# Nanobody substitutions against plant GroES

The target is the protein GroES from vascular plants (Tracheophyta).

Target sequence: MASIASRFTPLLDRVLVEKLVPPAKSVGGVLLPETQKHINAGTVVAVGQGVYNTDGEIVPNLCKVGDKVLLPDWGGVEIKLEDKSYEVFRDKSILAIMSDFE

Starting nanobody, numbered sequentially rather than by an antibody scheme: DVQLVESGGGLVQPGGSLRLSCAASGFTFSGYDMGWFRQAPGKEREFIGAISNLGSKTYYAVSEKGRFTISRDNSKNTLYLQMNSLRPEDTAVYYCAAADPFKDGNYSPSEYDYWGQGTLVTVSS

Every structure and outcome here is a computed prediction, and none comes from a measurement of binding.

## K57R

Is the K57R mutant predicted to bind more strongly or more weakly? Neither: predicted binding stays about the same.

In the binder's CDR2, K57 forms a salt bridge with target E87 and a hydrogen bond to the backbone of target D73, while lying near the like charge of target K19. Arginine preserves all of this, which may be why little changes. It gives up packing against target W74 and E78, while binder P101 gains a backbone hydrogen bond with target G75. The starting design remains the parent sequence.

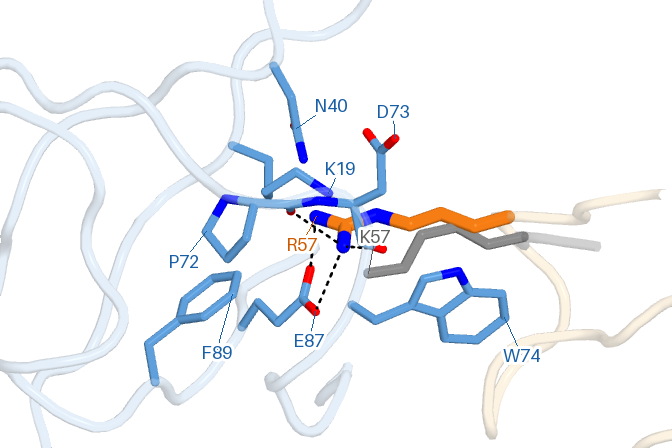
K57R, with the old side chain in gray, the new one in orange, and target residues including K19, D73, W74 and E87 in blue. In every panel, a dashed line is a polar contact in that particular model; the text goes by what most predictions agree on, which may be fewer bonds.

## D33Y

Can D33Y be made without losing predicted binding? Yes, binding is expected to improve.

In CDR1, the binder's aspartate only rests against target W74. Tyrosine keeps that contact, reaches target G75, and hydrogen-bonds to the backbone of target G75 and G76. Glycines leave the main chain accessible, which probably suits a long ring tipped with a hydroxyl. Nearby contacts shift too: binder Y59 engages target D73, binder K57 moves its hydrogen bond from target D73 to G75, and binder S52 and K57 come off target W74. Y33 joins the parent sequence.

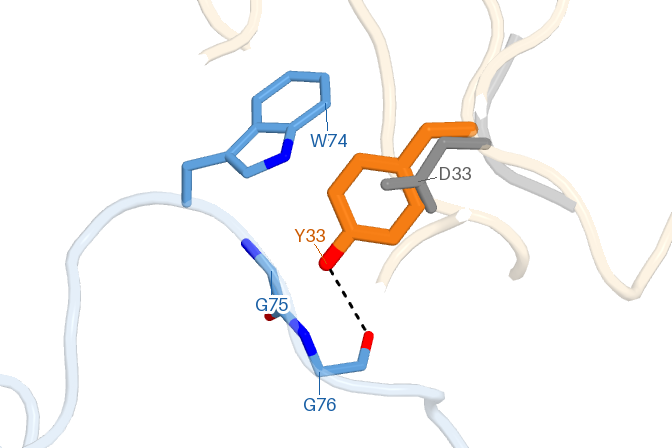
D33Y beside target W74, G75 and G76.

## N53L

Does predicted binding go up, go down or stay flat after N53L? It goes far down.

The binder's N53, in CDR2, lies against target E78 and hydrogen-bonds to its backbone. Leucine leans on target V77 instead and bonds to E78 only through its own main chain, while binder L54 loses contact with target I79. The asparagine amide probably holds this loop against the target strand in a way that a hydrocarbon cannot. The parent sequence keeps N53.

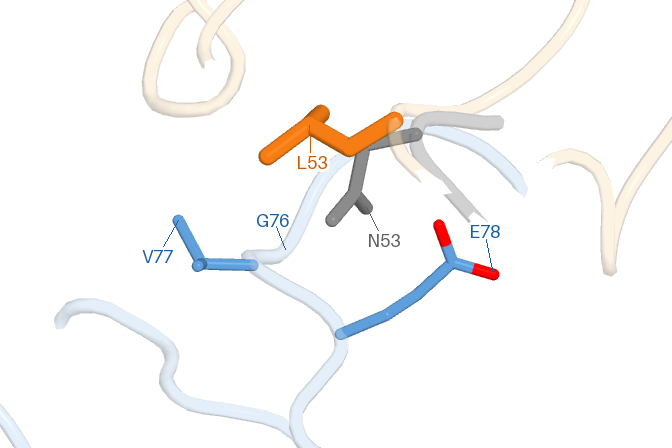
N53L with target G76, V77 and E78.

## S52Y

Is S52Y predicted to strengthen or weaken binding? It is predicted to weaken it greatly.

The small hydroxyl side chain of binder S52, in CDR2, hydrogen-bonds to target E78. The tyrosine mutant cannot be placed reliably on the target, so there are no new contacts to interpret. A plausible inference is that the ring is too large for the space serine occupies. S52 stays.

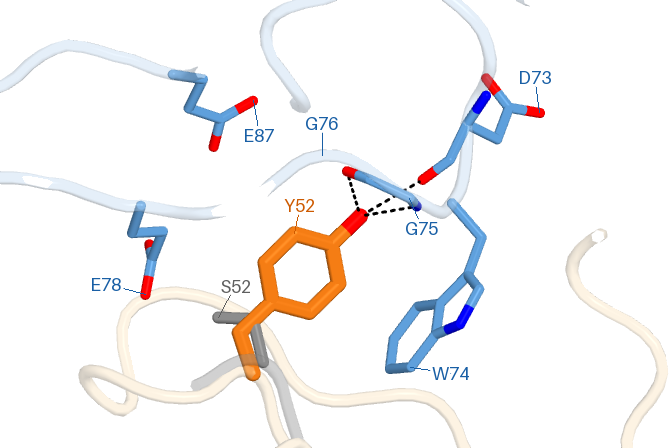
S52Y among target D73, W74, G75, G76, E78 and E87.

## K103Y

Could one choose K103Y and expect to keep binding? Yes, predicted binding holds steady.

The binder's K103, in CDR3, only grazes target W74, and tyrosine does no more. An aromatic ring can pack well against tryptophan, but this position seems poorly placed to offer it the chance. The parent sequence is unchanged.

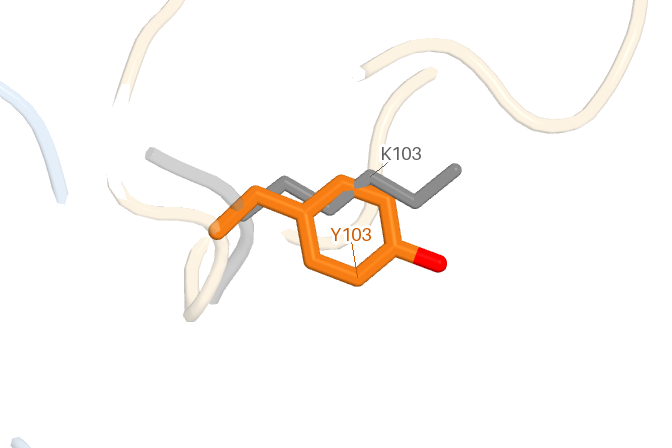
K103Y, with no target residue near enough to be drawn.

## S52D

Up, down or flat: where does modelled binding go with S52D? Down, by a large margin.

Binder S52 donates a hydrogen bond to target E78. Aspartate loses that bond and sets a negative charge near both target E78 and E87. Binder L54 also loses its backbone bond to target E78 and its packing on target I79. Charge repulsion is a likely cause, and together with S52Y this suggests that the position needs a small, neutral donor. The substitution is not kept.

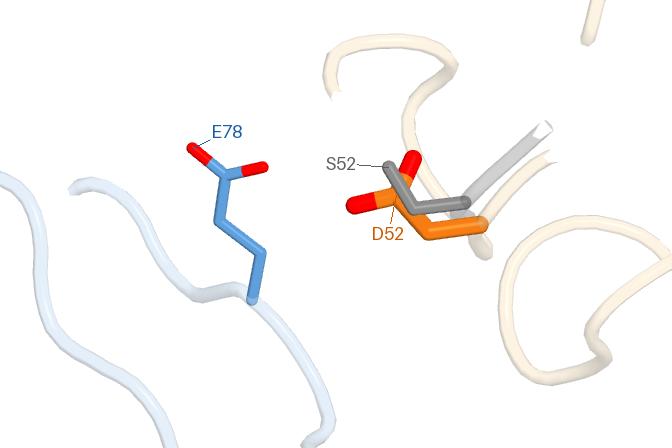
S52D next to target E78.

## N53Y

Should N53Y strengthen or weaken predicted binding? It weakens it severely.

Binder N53 packs against target E78 and bonds to its backbone, whereas the tyrosine mutant yields no trustworthy bound arrangement, so its contacts cannot explain the drop. Since leucine also fares badly here, the compact shape and hydrogen bonding of asparagine may both matter. N53 remains in the parent sequence.

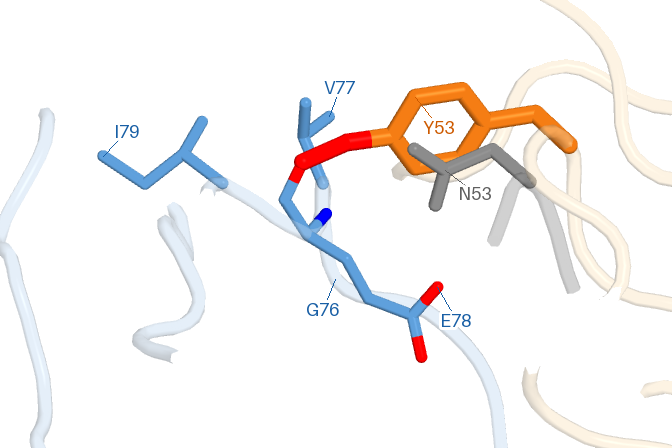
N53Y with target G76, V77, E78 and I79.

## N106K

Can N106K go in without a cost to predicted binding? Yes, the prediction improves.

In the binder's CDR3, N106 lies against target W74. Lysine keeps that packing and adds a salt bridge with target D73. Its structure appears to suit these neighbours, offering a hydrocarbon stretch to the tryptophan and a positive tip to the aspartate. The parent sequence now carries Y33 and K106.

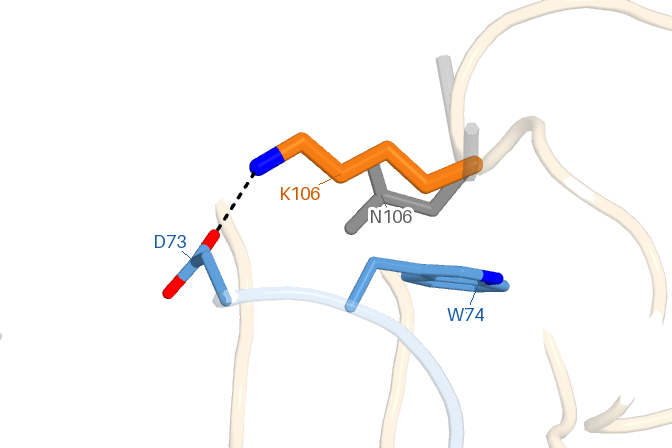
N106K beside target D73 and W74.

## Y33D

Does computed binding rise, fall or hold after Y33D? It falls.

Returning binder position 33 to aspartate leaves its contact with target W74 but removes the packing and hydrogen bonds at target G75 and G76. Among other shifts, binder K57 moves its hydrogen bond back to target D73, and binder K103 loses a backbone bond to target W74. Tyrosine's hold on the glycines seems to matter with K106 present as well, and Y33 stays.

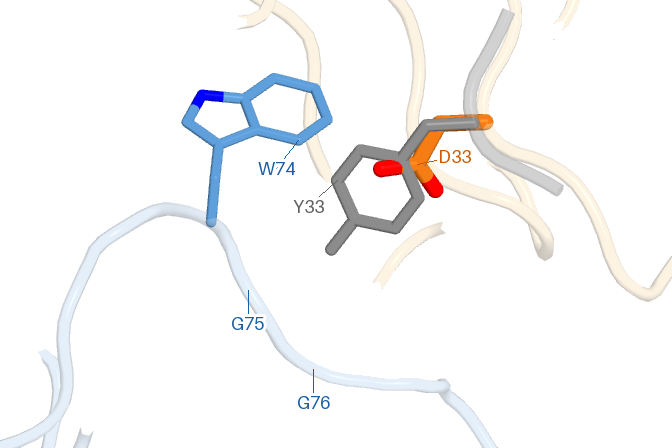
Y33D with target W74, G75 and G76.

## K106W

Is the K106W mutant predicted to bind more tightly or more loosely? More loosely.

Tryptophan at binder position 106 packs against target W74, as lysine does, but cannot form the salt bridge with target D73. The larger aromatic surface apparently does not make up for the missing charge pair. The parent sequence retains K106.

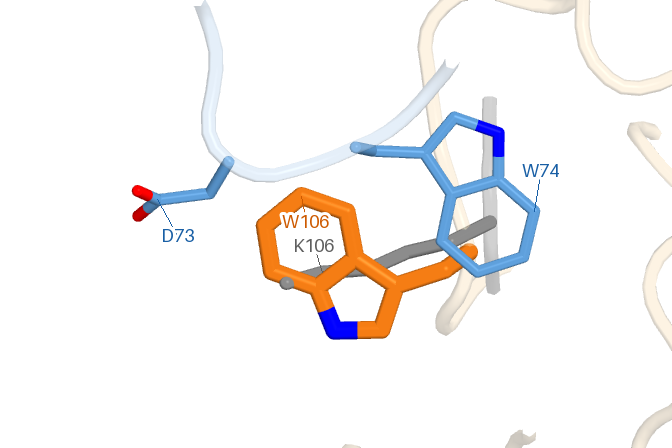
K106W next to target D73 and W74.

## P101M

Can P101M be made with predicted binding intact? No, binding is expected to drop sharply.

The binder's P101, in CDR3, touches target V77 and shares a main-chain hydrogen bond with target G76. Methionine still touches V77, but that bond disappears. Further along the loop, binder K103 loses its backbone bond to target W74, although binder G105 gains one, and binder K106 loses its salt bridge with target D73. Proline's rigid ring probably sets a loop shape on which several contacts depend. P101 is retained.

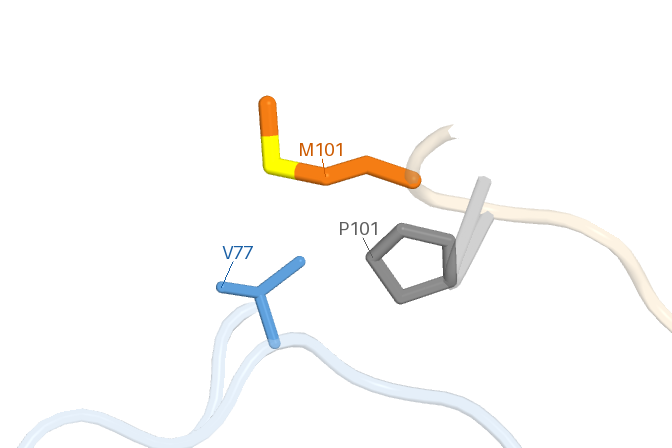
P101M near target V77, with the old binder laid onto the new pose.

## K106M

Up, down or flat: what is predicted for binding after K106M? Down.

Methionine resembles lysine in being long and flexible, and it keeps the binder's contact with target W74. Being uncharged, it loses the salt bridge with target D73, and a new backbone bond from binder G105 to target W74 does not compensate. Asparagine, tryptophan and methionine all reach W74 yet trail lysine, which points to the charge as the advantage. K106 stays.

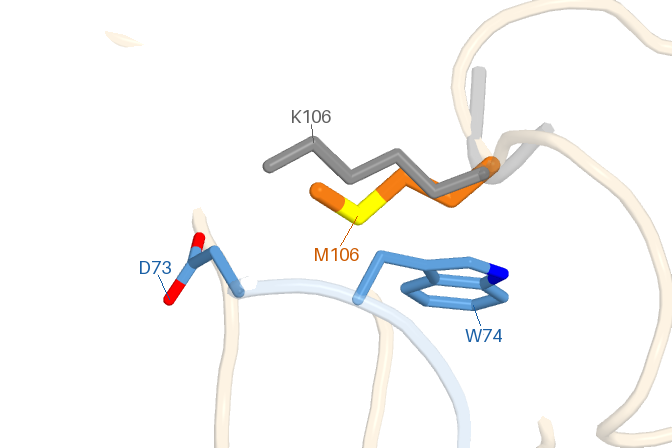
K106M with target D73 and W74.

## Y33Q

Does Y33Q strengthen or weaken modelled binding? It weakens it greatly.

Glutamine at binder position 33 packs against target W74 and hydrogen-bonds to it, but gives up tyrosine's contacts with target G75 and G76. Binder K57 also loses its bond to target G75, and binder Y59 lets go of target D73. Both glutamine and aspartate miss the glycines, and the added loss at Y59 may be why glutamine costs more. The parent sequence keeps Y33.

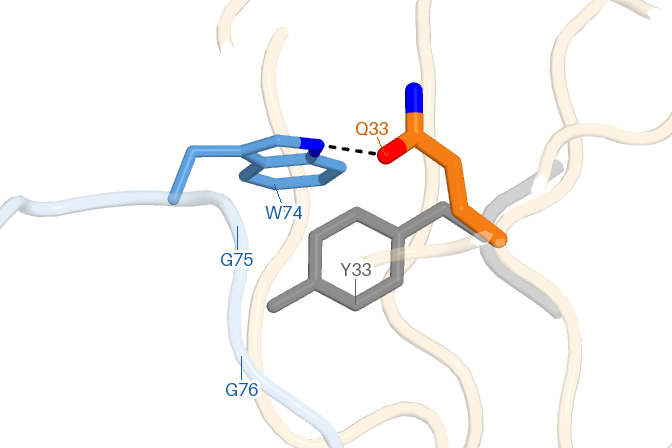
Y33Q beside target W74, G75 and G76.

## L54G

Could one choose L54G without expecting to lose binding? No, predicted binding drops.

In CDR2, the binder's L54 lies against target E78 and I79, and its backbone hydrogen-bonds to E78. Glycine keeps the bond but has no side chain to pack. Binder G55 and S56 gain backbone bonds to target E78, while binder P101 loses its bond with target G76. Lost nonpolar contact, perhaps along with a looser loop, seems to outweigh the gains. L54 remains.

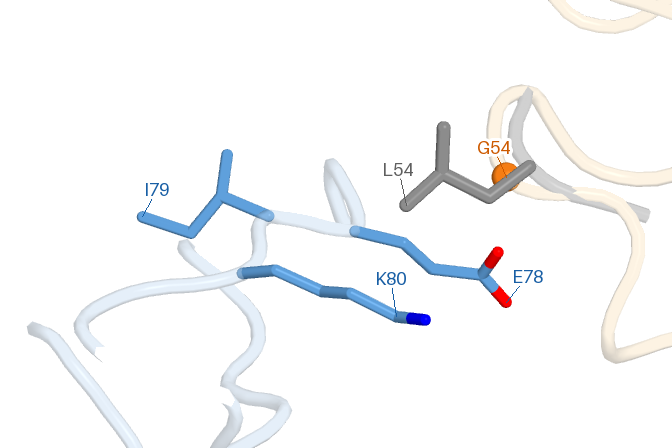
L54G with target E78, I79 and K80.

## F102H

Is predicted binding higher, lower or level after F102H? Lower.

The binder's F102, in CDR3, sits on a patch formed by target V77, V88, F89 and R90. Histidine still meets V77 and R90 but loses V88 and F89. Its smaller, more polar ring is probably a poorer match for this largely hydrophobic surface. The parent sequence keeps F102.

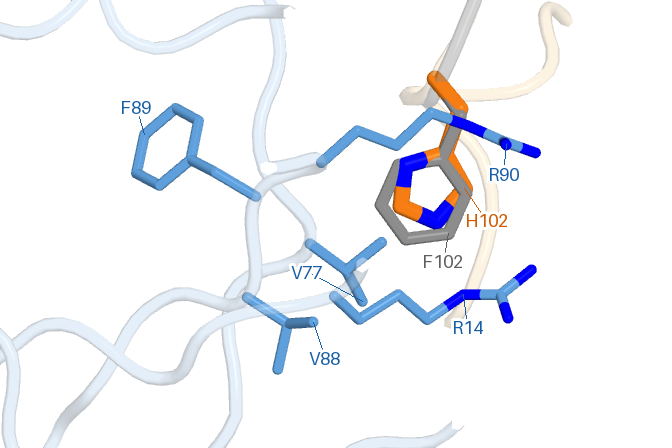
F102H among target R14, V77, V88, F89 and R90.

## A99I

Is A99I predicted to strengthen or weaken binding? It is predicted to strengthen it.

The methyl group of binder A99, in CDR3, scarcely reaches target W74. Isoleucine extends far enough to pack against it, with no other change in contacts. The larger nonpolar side chain probably fills spare room beside the indole ring. I99 joins Y33 and K106 in the parent sequence.

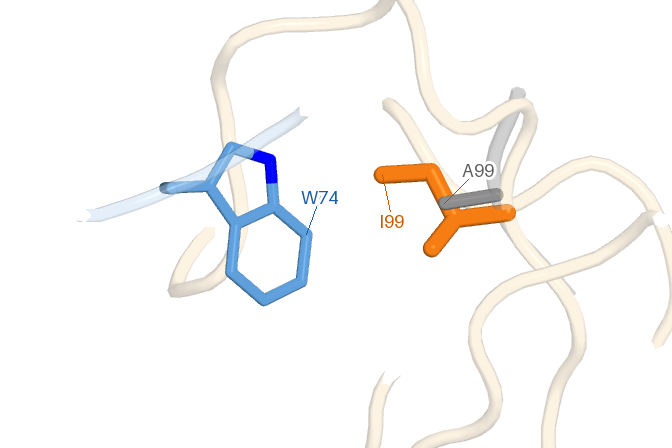
A99I beside target W74.

## K103I

Can K103I be made without giving up predicted binding? Yes, binding is expected to stay about level.

In this parent sequence, binder K103 hydrogen-bonds to target W74 through its backbone, and isoleucine does the same. A main-chain contact need not depend on the side chain, which fits the similar results for lysine, tyrosine and isoleucine here. The substitution is not carried forward.

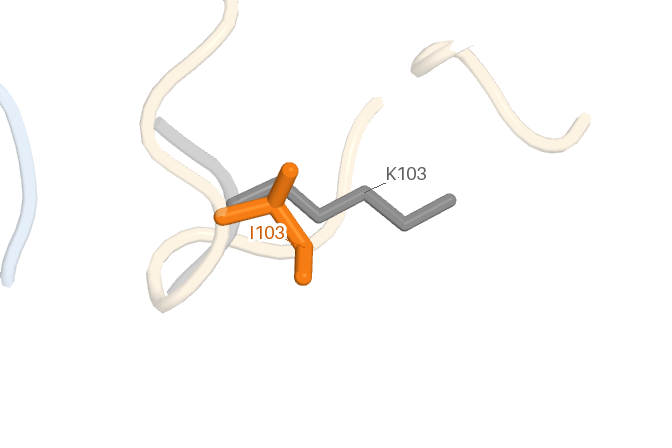
K103I, with no target residue close enough to appear.

## D104S

Up, down or flat: how does computed binding respond to D104S? It is essentially flat.

Binder D104, in CDR3, makes only glancing contact with target W74, as does serine. Removing the negative charge changes no contacts, so this side chain probably contributes little to the interface. The parent sequence keeps D104.

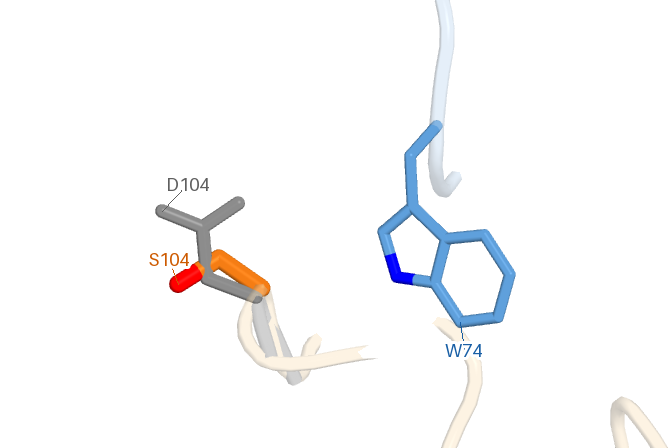
D104S near target W74.

## K106W again

On the current parent sequence, is K106W predicted to strengthen or weaken binding? It is again predicted to weaken it.

The binder's tryptophan preserves packing against target W74 and forfeits the salt bridge with target D73. The extra packing from binder I99 does not appear to make that charge pair dispensable, and K106 is retained.

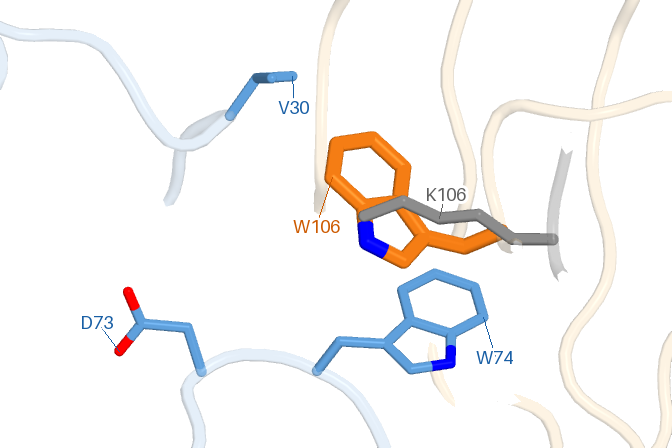
K106W with target V30, D73 and W74.

## The resulting design

The best design of the series carries D33Y, A99I and N106K. Its predicted binding ranks far above that of the starting nanobody, and its interface is modelled with moderate confidence.

Final sequence: DVQLVESGGGLVQPGGSLRLSCAASGFTFSGYYMGWFRQAPGKEREFIGAISNLGSKTYYAVSEKGRFTISRDNSKNTLYLQMNSLRPEDTAVYYCAAIDPFKDGKYSPSEYDYWGQGTLVTVSS

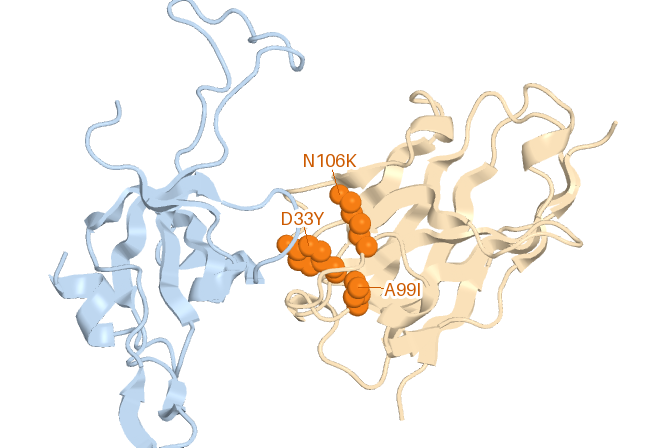
The whole final complex, with the target in pale blue, the binder in pale orange, and the side chains that differ from the start as orange spheres.

## What this target wants from a binder

The predictions favor a binder that surrounds the target loop from D73 to G76, with W74 at the centre. Tyrosine at binder position 33 packs against that tryptophan and bonds to the glycine backbone beyond it. Isoleucine at 99 adds nonpolar contact, alongside binder A50 and Y59. Lysine at 106 both touches target W74 and pairs with target D73.

Along the adjoining strand, the predictions favor small, neutral hydrogen-bonding side chains around target E78, supplied by binder S52, N53 and S56. Binder L54 adds packing on target I79, and either lysine or arginine at binder position 57 pairs with target E87. In CDR3, proline at 101 appears to position the backbone against target G76, and phenylalanine at 102 covers the hydrophobic patch at target V77, V88 and F89.

The changes to avoid in the binder are bulk or negative charge at 52, leucine or tyrosine at 53, shorter polar residues at 33, and replacement of the proline at 101. Removing the side chain at 54, making the ring at 102 more polar, or losing the positive charge at 106 also lowers predicted binding. Binder positions 103 and 104 tolerate the substitutions tried but gain nothing from them.